Scientist: The target is the HTH-type transcriptional regulator TtuA: MLMIMDTMLSLRVFCLVAEFKSFTGAAGRLNLSPAMVSKHVMHLEKRLGSRLLNRTSRSVTLTETGALYFSQTKQMLEGLDELEASIGNVTVAPRGTLKFSAPVWAASSGFVDLLAEYNQHYPDVSLDMDLSGRITNMVDEGFDLALRAMSSDRLDPGLVARPLATIEFRLMASPDYLNHAGRPQTIAGLNGHAMLRYNGISVSESIFFGSHNERLKVTVRNVLLSSNETLLHLAALRGMGMVFLPEWLVAEDLKAGRLELLFPETIGVSNTLHAVYPSRKYLSAKVRTFIDFLVLRSPQLF

The starting design is a 77-residue minibinder: MMYPELENMTPEEQKEFMEELAKKLSKLSYEEAAEKIRNDLSNFTGGSADSYELFKRTFPIFAEGYEKIFEEAKRRR

Folding the sequences together gives this model.
């Protein structure tokens, strides 16, 4: 007699096993025996013709195929749950892992305070934050959203961008640096100064500074190059050179006089920080509540 | 976009940047130039083909510039 397995239940079983990295954990949550959980996973593997989990004596891990299947089916099930709740006029409590990416410079005590407040309101949501600073294909890498400082006219058609805040990038240096290197009186006086550079791609010794009608090409000495803005910030505090950073990131240093702005009336870049996510009619509760929370709190933080 | 300096270059400034980079890399062997291009793109994209397509859409002048530098290095091999 052929045993008929509920494929929808098998999907939910697999997603919980993957999330908990534990057959017994998933079994407890679903009120199933561990043997039945294993049968559900084997049912999916047989159906797909591929292994989804590596099971060793030490741990449960996803195969490459399993990771793709998990990320895609998790999103589909969450969307289905939100749809069904919408029909039943019920609010779905946010839960599960929210995976998002952000620039390294977004990692700050103020942003952590925001994350802590979110967690207090929604304790069943785990936050998984990637700070690599690289361009990310959200669908393929399983991200629910990305924080990006960008022009909105470069957005892929399938994505939505919600503005969070205007980010003002400024040129700055410590008084100690300026005292020993010389204080430039004009933008042209920046020639020859030490620069602490973000090196996400190859950089030149030339930088274009200034506003619309007063842009000037300046040659600098790149003395420290890093893809980590926190390192560049700390180096600037030590008087190693000039740096180009978001003003909000260094607000306390500016107030205390540990850093000072250079030519703030004419040197600066204004970008809008966005929450970027796939366009969907039914966002999962964790994604929707997190985006709403960011929109609410970002003007106060950034 | 996590690179505000690059985002806020005009198209003319982007072309100048890429011309300066091409001049620097023209002095390298094919192997050295290809490795530097590969490292730049990998640092930016994480090596994913789909992330490279997004890079090309976001920064078409830079992407074209890297492709031209690579092709020129290949010819002098």
């Amino acid at each position: 007699m052929l045993m008929i397995m509920d494929t929808m239940l098998s999907l939910r079983v697999f997603c919980l096993v993957a999330e908990f990295k534990s057959f017994t954990g998933a079994a407890g949550r679903l009120n199933l025996s561990p043997a039945m959980v294993s049968k559900h996973v084997m049912h999916l593997e047989k159906r797909l013709g591929s292994r989804l989990l590596n099971r060793t004596s030490r741990s449960v891990t996803l195969t490459e195929t399993g990771a793709l299947y998990f990320s895609q089916t998790k999103q589909m099930l969450e969307g289905l749950d939100e749809l069904e709740a919408s029909i039943g006029n019920v609010t779905v409590a946010p839960r599960g892992t929210l995976k998002f990416s952000a620039p390294v410079w977004a990692a700050s005590s103020g942003f952590v305070d925001l994350l802590a407040e979110y967690n207090q309101h929604y304790p069943d949501v785990s936050l998984d934050m990637d700070l690599s600073g690289r361009i990310t294909n959200m669908v393929d890498e399983g991200f629910d959203l990305a924080l990006r400082a960008m022009s909105s006219d470069r957005l892929d058609p399938g994505l939505v961008a919600r503005p969070l805040a205007t980010i003002e990038f400024r040129l700055m240096a410590s008084p100690d640096y300026l005292n020993h290197a010389g204080r430039p009186q004009t933008i042209a006086g920046l020639n020859g100064h030490a620069m602490l550079r973000y090196n996400g791609i190859s950089v030149s010794e030339s930088i274009f500074f200034g506003s619309h009608n007063e842009r000037l090409k300046v040659t600098v000495r790149n003395v420290l190059l890093s893809s980590n803005e926190t390192l560049l910030h700390l180096a600037a505090l030590r008087g190693m050179g000039m740096v180009f950073l978001p003003e909000w990131l260094v607000a306390e240093d500016l107030k205390a006089g540990r850093l000072e702005l250079l030519f703030p009336e004419t040197i600066g870049v204004s970008n809008t920080l966005h929450a970027v996510y796939p366009s969907r009619k039914y966002l999962s509760a964790k994604v929707r509540t997190f985006i709403d929370f960011l929109v609410l709190r970002s003007p106060q933080l950034f | 976009m996590m690179y505000p300096e690059l985002e806020n270059m005009t198209p003319e400034e982007q072309k100048e940047f890429m011309e300066e980079l091409a001049k620097k890399l023209s002095k390298l062997s094919y192997e050295e130039a290809a490795e530097k291009i590969r490292n730049d793109l990998s640092n930016f994209t994480g090596g994913s083909a789909d992330s490279y397509e997004l890079f090309k859409r976001t920064f078409p002048i830079f992407a074209e510039g890297y492709e031209k530098i690579f092709e020129e290095a290949k010819r002098r091999r």

How does it sit?

Colleague: All the structures and outcomes here are computed predictions, not measurements. Residues numbered above 100 are the target's, and the rest are the binder's. Helix 1 lies against Phe169, Tyr198 and Val269. Leu6, Phe17 and Phe44 gather around Ile201 in a target loop, while Asp40 hydrogen-bonds to neighbouring Ser202. Glutamates on helix 2 pair with Arg215 and Lys217, and helix 4 covers Ile135.

Scientist: What does Pro4Leu/Asp50Glu/Phe55Ala do?

Colleague: It scores below the starting design, which remains the running best. Pro4 rested on Phe169, Asp50 on Asn137 and Phe55 on Ile135. The variant has no reliable placement, so I can only suggest that alanine leaves Ile135 less covered, while glutamate keeps a negative charge near Asp140.

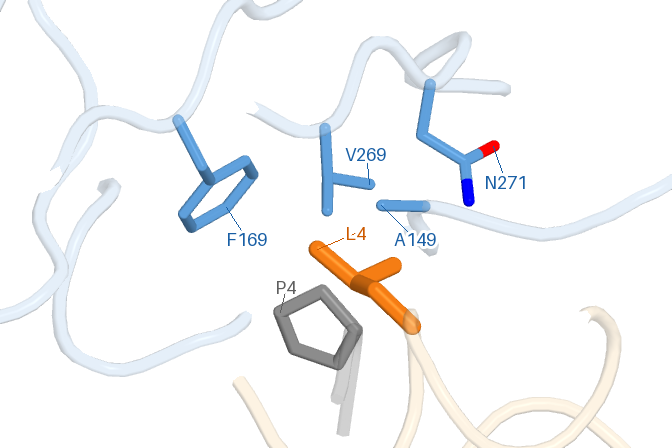
Pro4Leu is shown with the old side chain gray, the new one orange, and target Ala149, Phe169, Val269 and Asn271 blue. These views use one predicted model apiece and draw its polar contacts as dashes; the text goes by what most predictions agree on, which may be fewer bonds.

Scientist: And Leu6Gln/Glu7Lys/Glu16Asp?

Colleague: It is predicted to be tolerated, scoring about level, and isn't kept. The binder shifts, and polar Gln6 only grazes Ile201, where leucine packed. Lys7 reaches Val269 and the Ser270 backbone, and Asp16 preserves the salt bridge to Lys217. Gains and losses may cancel.

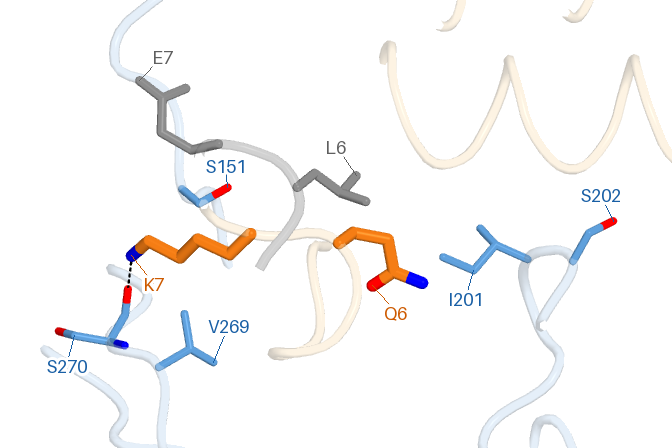
Glu7Lys and Leu6Gln appear near target Ile201, Val269 and Ser270, with the old binder laid onto the new pose.

Scientist: How does Pro4Val/Phe59Tyr/Phe62Leu fare?

Colleague: It comes out ahead in the prediction and becomes the running best. In helix 1, Val4 keeps proline's contact with Phe169 and adds Phe244 and Val269, suggesting that a compact, branched side chain suits these hydrophobic strand residues. Tyr59 lies on Ile135 as phenylalanine did, and position 62 has no consistent contact either way. Valine is a plausible contributor, but its effect isn't isolated.

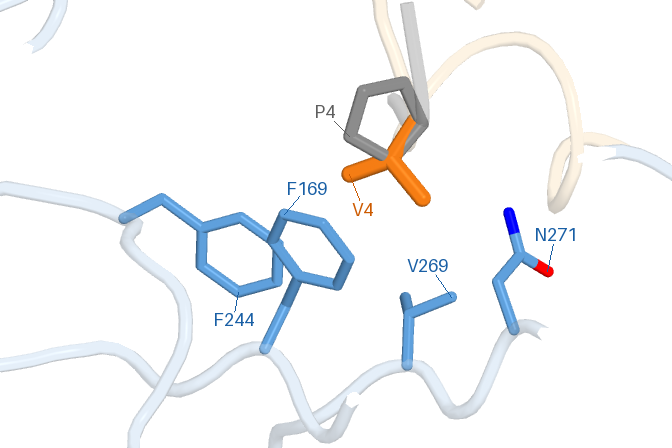
Pro4Val is shown with target Phe169, Phe244, Val269 and Asn271.

Scientist: What about Tyr3Leu/Asn43Ser/Phe44Lys?

Colleague: That is predicted to be severely damaging, and its position on the target is uncertain. Tyr3 lay against Tyr198, Asn43 brushed Arg134, and Phe44 contacted Ile201 and made a backbone hydrogen bond with Ile135. Losing both rings and putting a charge beside hydrophobic Ile201 could explain the drop.

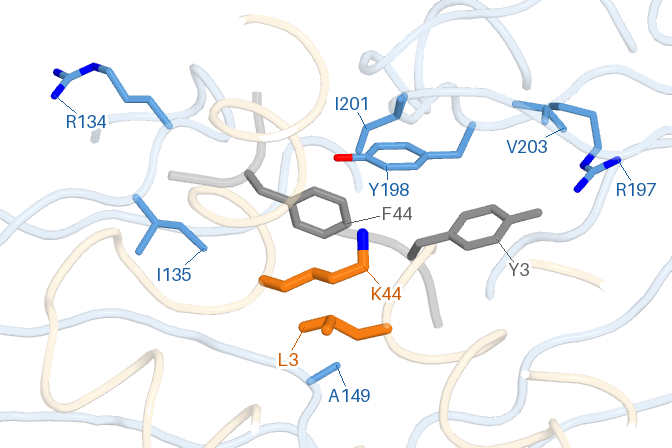
Tyr3Leu and Phe44Lys are drawn with target Ile135, Tyr198 and Ile201.

Scientist: What happens with Glu7His/Glu16Trp/Ser51Tyr?

Colleague: It underperforms the running best in silico. His7 gains a hydrogen bond to Arg154, and Trp16 spreads across Ser204, Ser206 and Phe208, but cannot form glutamate's salt bridge with Lys217. In helix 4, Tyr51 loses serine's hydrogen bond to the Asn137 backbone. The added bulk may not repay those polar losses.

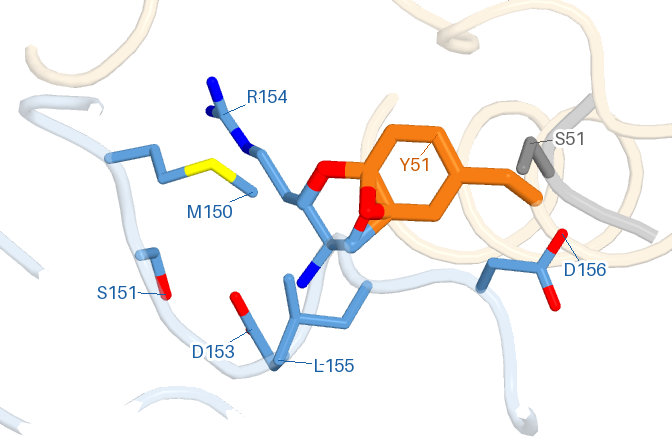
Ser51Tyr appears with target Arg154, Leu155 and Asp156, with the old binder laid onto the new pose.

Scientist: And Met2Ile/Glu13Leu/Glu20Ala?

Colleague: This is a poorer predicted binder. The pose moves, with residue 2 trading its packing against Gly133 and Tyr198 for Ile201. Leu13 still touches Arg215 but cannot pair with its charge, and Ala20 gives up Ser204, Ser206 and Lys217. Glu16 also loses its salt bridge, so weaker anchoring of helix 2 is a likely cause.

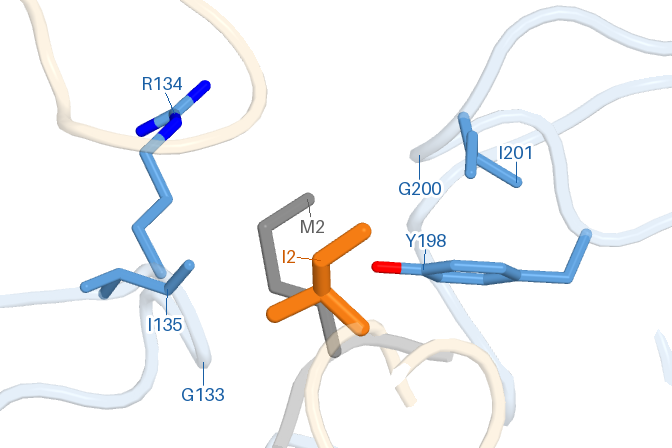
Met2Ile is shown among target Gly133, Arg134, Tyr198 and Ile201.

Scientist: How about Asn43Ile/Tyr59His/Tyr66Arg?

Colleague: It comes out far behind in the prediction, with no dependable pose. Tyr59 covered Ile135, whereas Asn43 only skimmed Arg134 and Gly200, and Tyr66 hardly reached Ile201. These modest contacts don't explain so large a fall, though the binder's own fold might suffer.

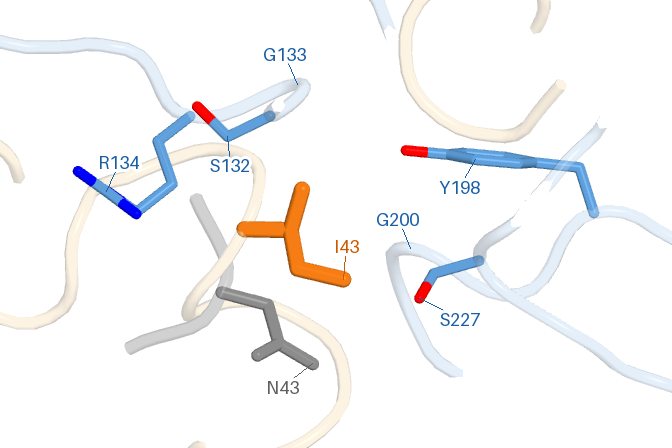
Asn43Ile is overlaid on the earlier design's pose, near target Arg134, Tyr198 and Gly200.

Scientist: What does Tyr3Thr/Asp50Val/Phe55His give?

Colleague: It scores far below the running best and can't be placed with confidence. Valine removes a like charge near Asp140, and Phe55 had little contact with Ile135, but threonine takes away the ring that met Tyr198. Both variants replacing Tyr3 fare badly, which suggests the ring matters, although each carries other substitutions.

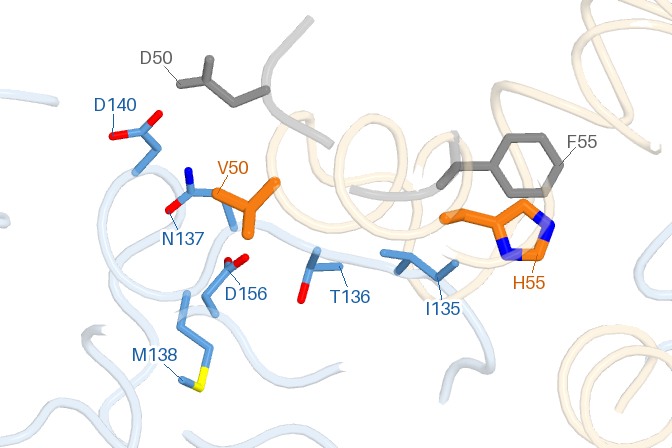
Asp50Val and Phe55His are overlaid on the earlier design's pose, near target Ile135, Asn137 and Asp140.

Scientist: And Asn39Arg/Phe44Leu/Thr58Asn?

Colleague: This variant outperforms the running best in silico and replaces it. In helix 3, Leu44 stays on Ile201 while losing the backbone bond to Ile135, so a nonpolar side chain may suffice there without a ring. Asn58 settles against Arg154, which threonine only brushed, and position 39 has no persistent contact before or after. Elsewhere, Glu7 engages Met150 and Ser151, and Asn43 meets Arg134. No single substitution can take the credit.

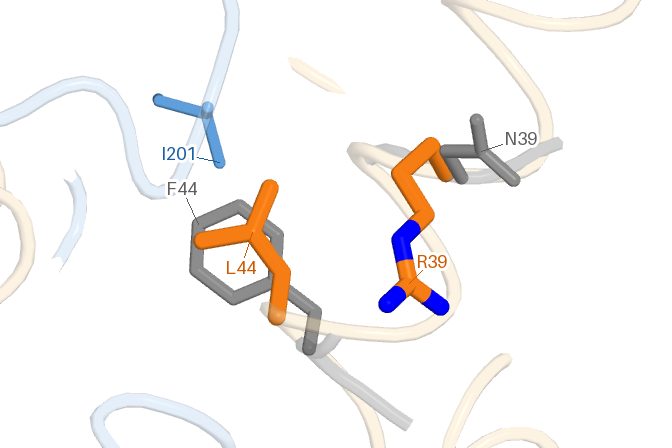
Phe44Leu and Asn39Arg appear with target Ile201, with the old binder laid onto the new pose.

Scientist: What about Met2Leu/Glu7Gln/Glu16Asp?

Colleague: Together they are predicted to be advantageous, and all carry forward. Leu2 retains Ile201 and lets go of Tyr198. Gln7 gives up a salt bridge to Arg154 and a hydrogen bond to Asn271, but bonds to the backbone of Ala149 as well as Ser151. Its amide can donate hydrogen bonds, unlike a carboxylate, which may suit this loop. The shorter Asp16 still pairs with Lys217.

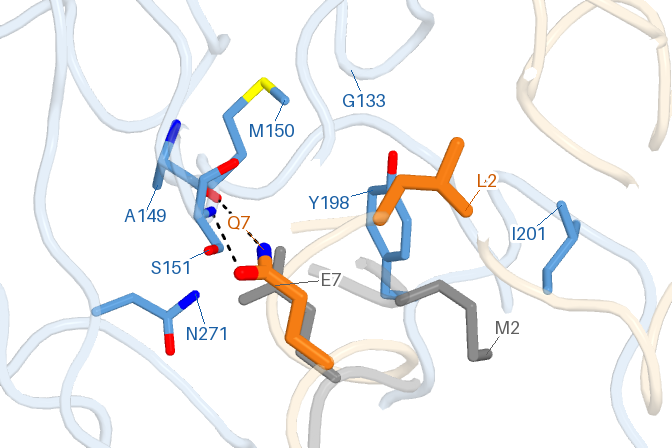
Glu7Gln and Met2Leu are drawn with target Ala149, Met150, Ser151, Tyr198 and Ile201.

Scientist: How does Asn8Glu/Lys36Arg/Leu54Glu compare?

Colleague: It comes out behind in the prediction. Glu8 stays on Val269 but lacks asparagine's hydrogen bond to Asn271, and position 36 remains at the edge of Ser202. Where Leu54 rested against Asp156, glutamate brings a like charge, probably causing repulsion. Gln7 also loses contacts with Met150 and Ser151.

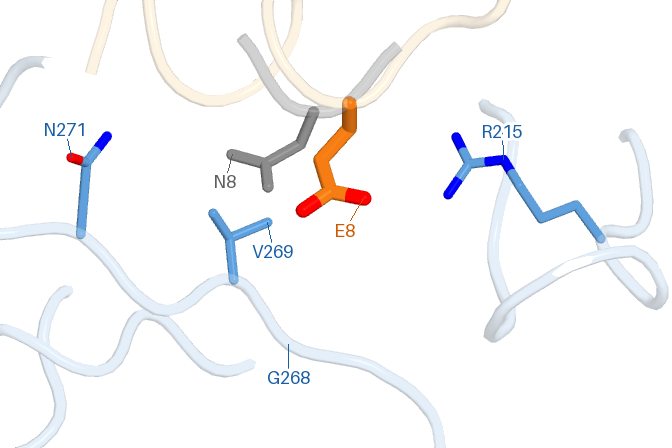
Asn8Glu is shown with target Arg215, Val269 and Asn271.

Scientist: And Ser51Gly alone?

Colleague: It scores above the running best and is kept. Serine made only glancing contact with Asp156, and glycine has no regular target partner. The gain belongs to this helix 4 substitution, but the contacts don't explain it.

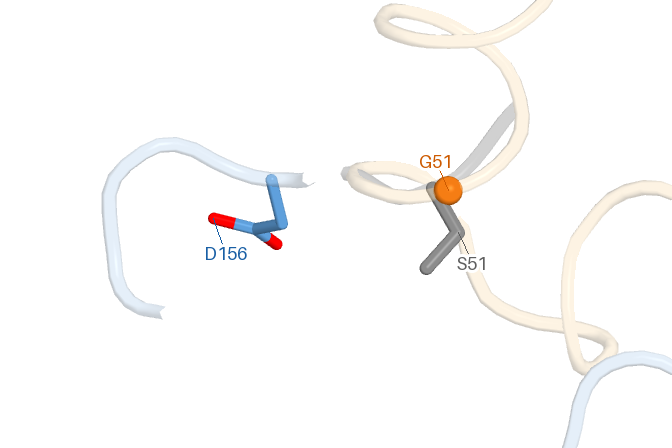
Ser51Gly is shown with target Asp156.

Scientist: What happens with Glu13Val/Ser48Glu/Tyr66Val?

Colleague: It is a much poorer predicted binder, without a trustworthy pose. Glu13 lay on Phe208 and paired with Arg215, a salt bridge valine cannot make. Ser48 and Tyr66 only grazed Asn137 and Ile201, respectively. Losing the acid may matter, as with Leu13, though both variants replacing Tyr66 also fall sharply.

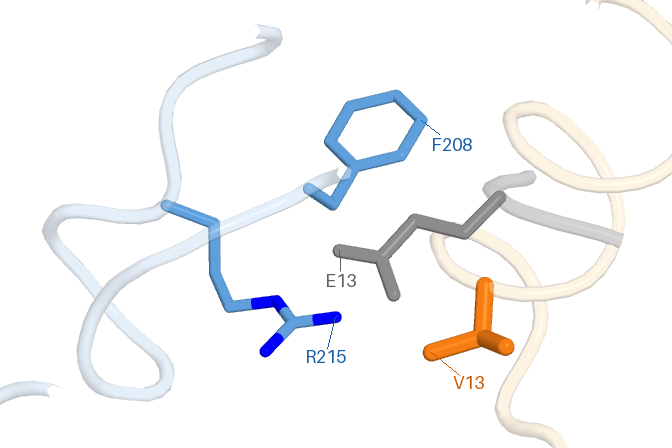
Glu13Val is overlaid on the earlier design's pose, beside target Phe208 and Arg215.

Scientist: What does Glu20His/Leu21Val/Arg57Lys do?

Colleague: It underperforms by a wide margin in silico. His20 contacts Ser204 and hydrogen-bonds to Ser206, but loses the salt bridge to Lys217. Val21 still meets Ser202, and Lys57 sheds only faint contacts with Leu155 and Pro157. As with Ala20, the missing charge pair is a reasonable suspect.

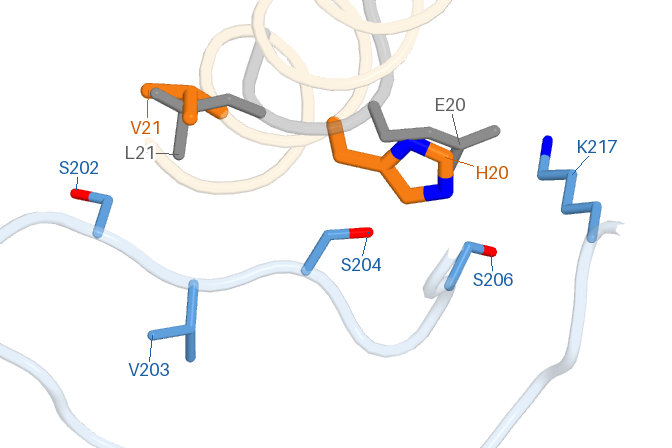
Glu20His and Leu21Val appear with target Ser202, Ser204, Ser206 and Lys217.

Scientist: Which design is best overall?

Colleague: The one combining Pro4Val/Phe59Tyr/Phe62Leu, Asn39Arg/Phe44Leu/Thr58Asn, Met2Leu/Glu7Gln/Glu16Asp and Ser51Gly. It scores far above the start, with a confidently modelled interface.

Its sequence is: MLYVELQNMTPEEQKDFMEELAKKLSKLSYEEAAEKIRRDLSNLTGGSADGYELFKRNYPILAEGYEKIFEEAKRRR

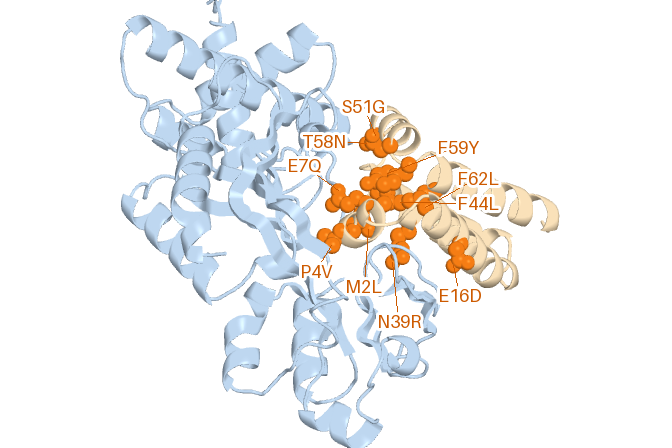
The whole final complex has the target pale blue and the binder pale orange, with side chains that differ from the start as orange spheres.

Scientist: So what does this target want from a binder?

Colleague: The predictions favor nonpolar cover for target Ile201, supplied by binder Leu2, Leu6, Phe17 and Leu44. They also favor compact Val4 against Phe169 and an aromatic ring at position 3, which ends up against Ile135 and Met150. Along helix 2, they favor acids at positions 13, 16 and 20, facing Arg215 and Lys217.

Hydrogen bonds complete the modelled interface: Gln7 to the Ala149 and Ser151 backbone, Asn8 to Asn271, Asp40 to Ser202, and Asn58 and Tyr59 to Arg154.

Most substitutions come in groups, so preferences at single positions remain inferences. With that caution, the predictions favor keeping Tyr3 and Tyr66, and avoiding a charge at position 44, an acid facing Asp156, or the loss of helix 2's salt bridges.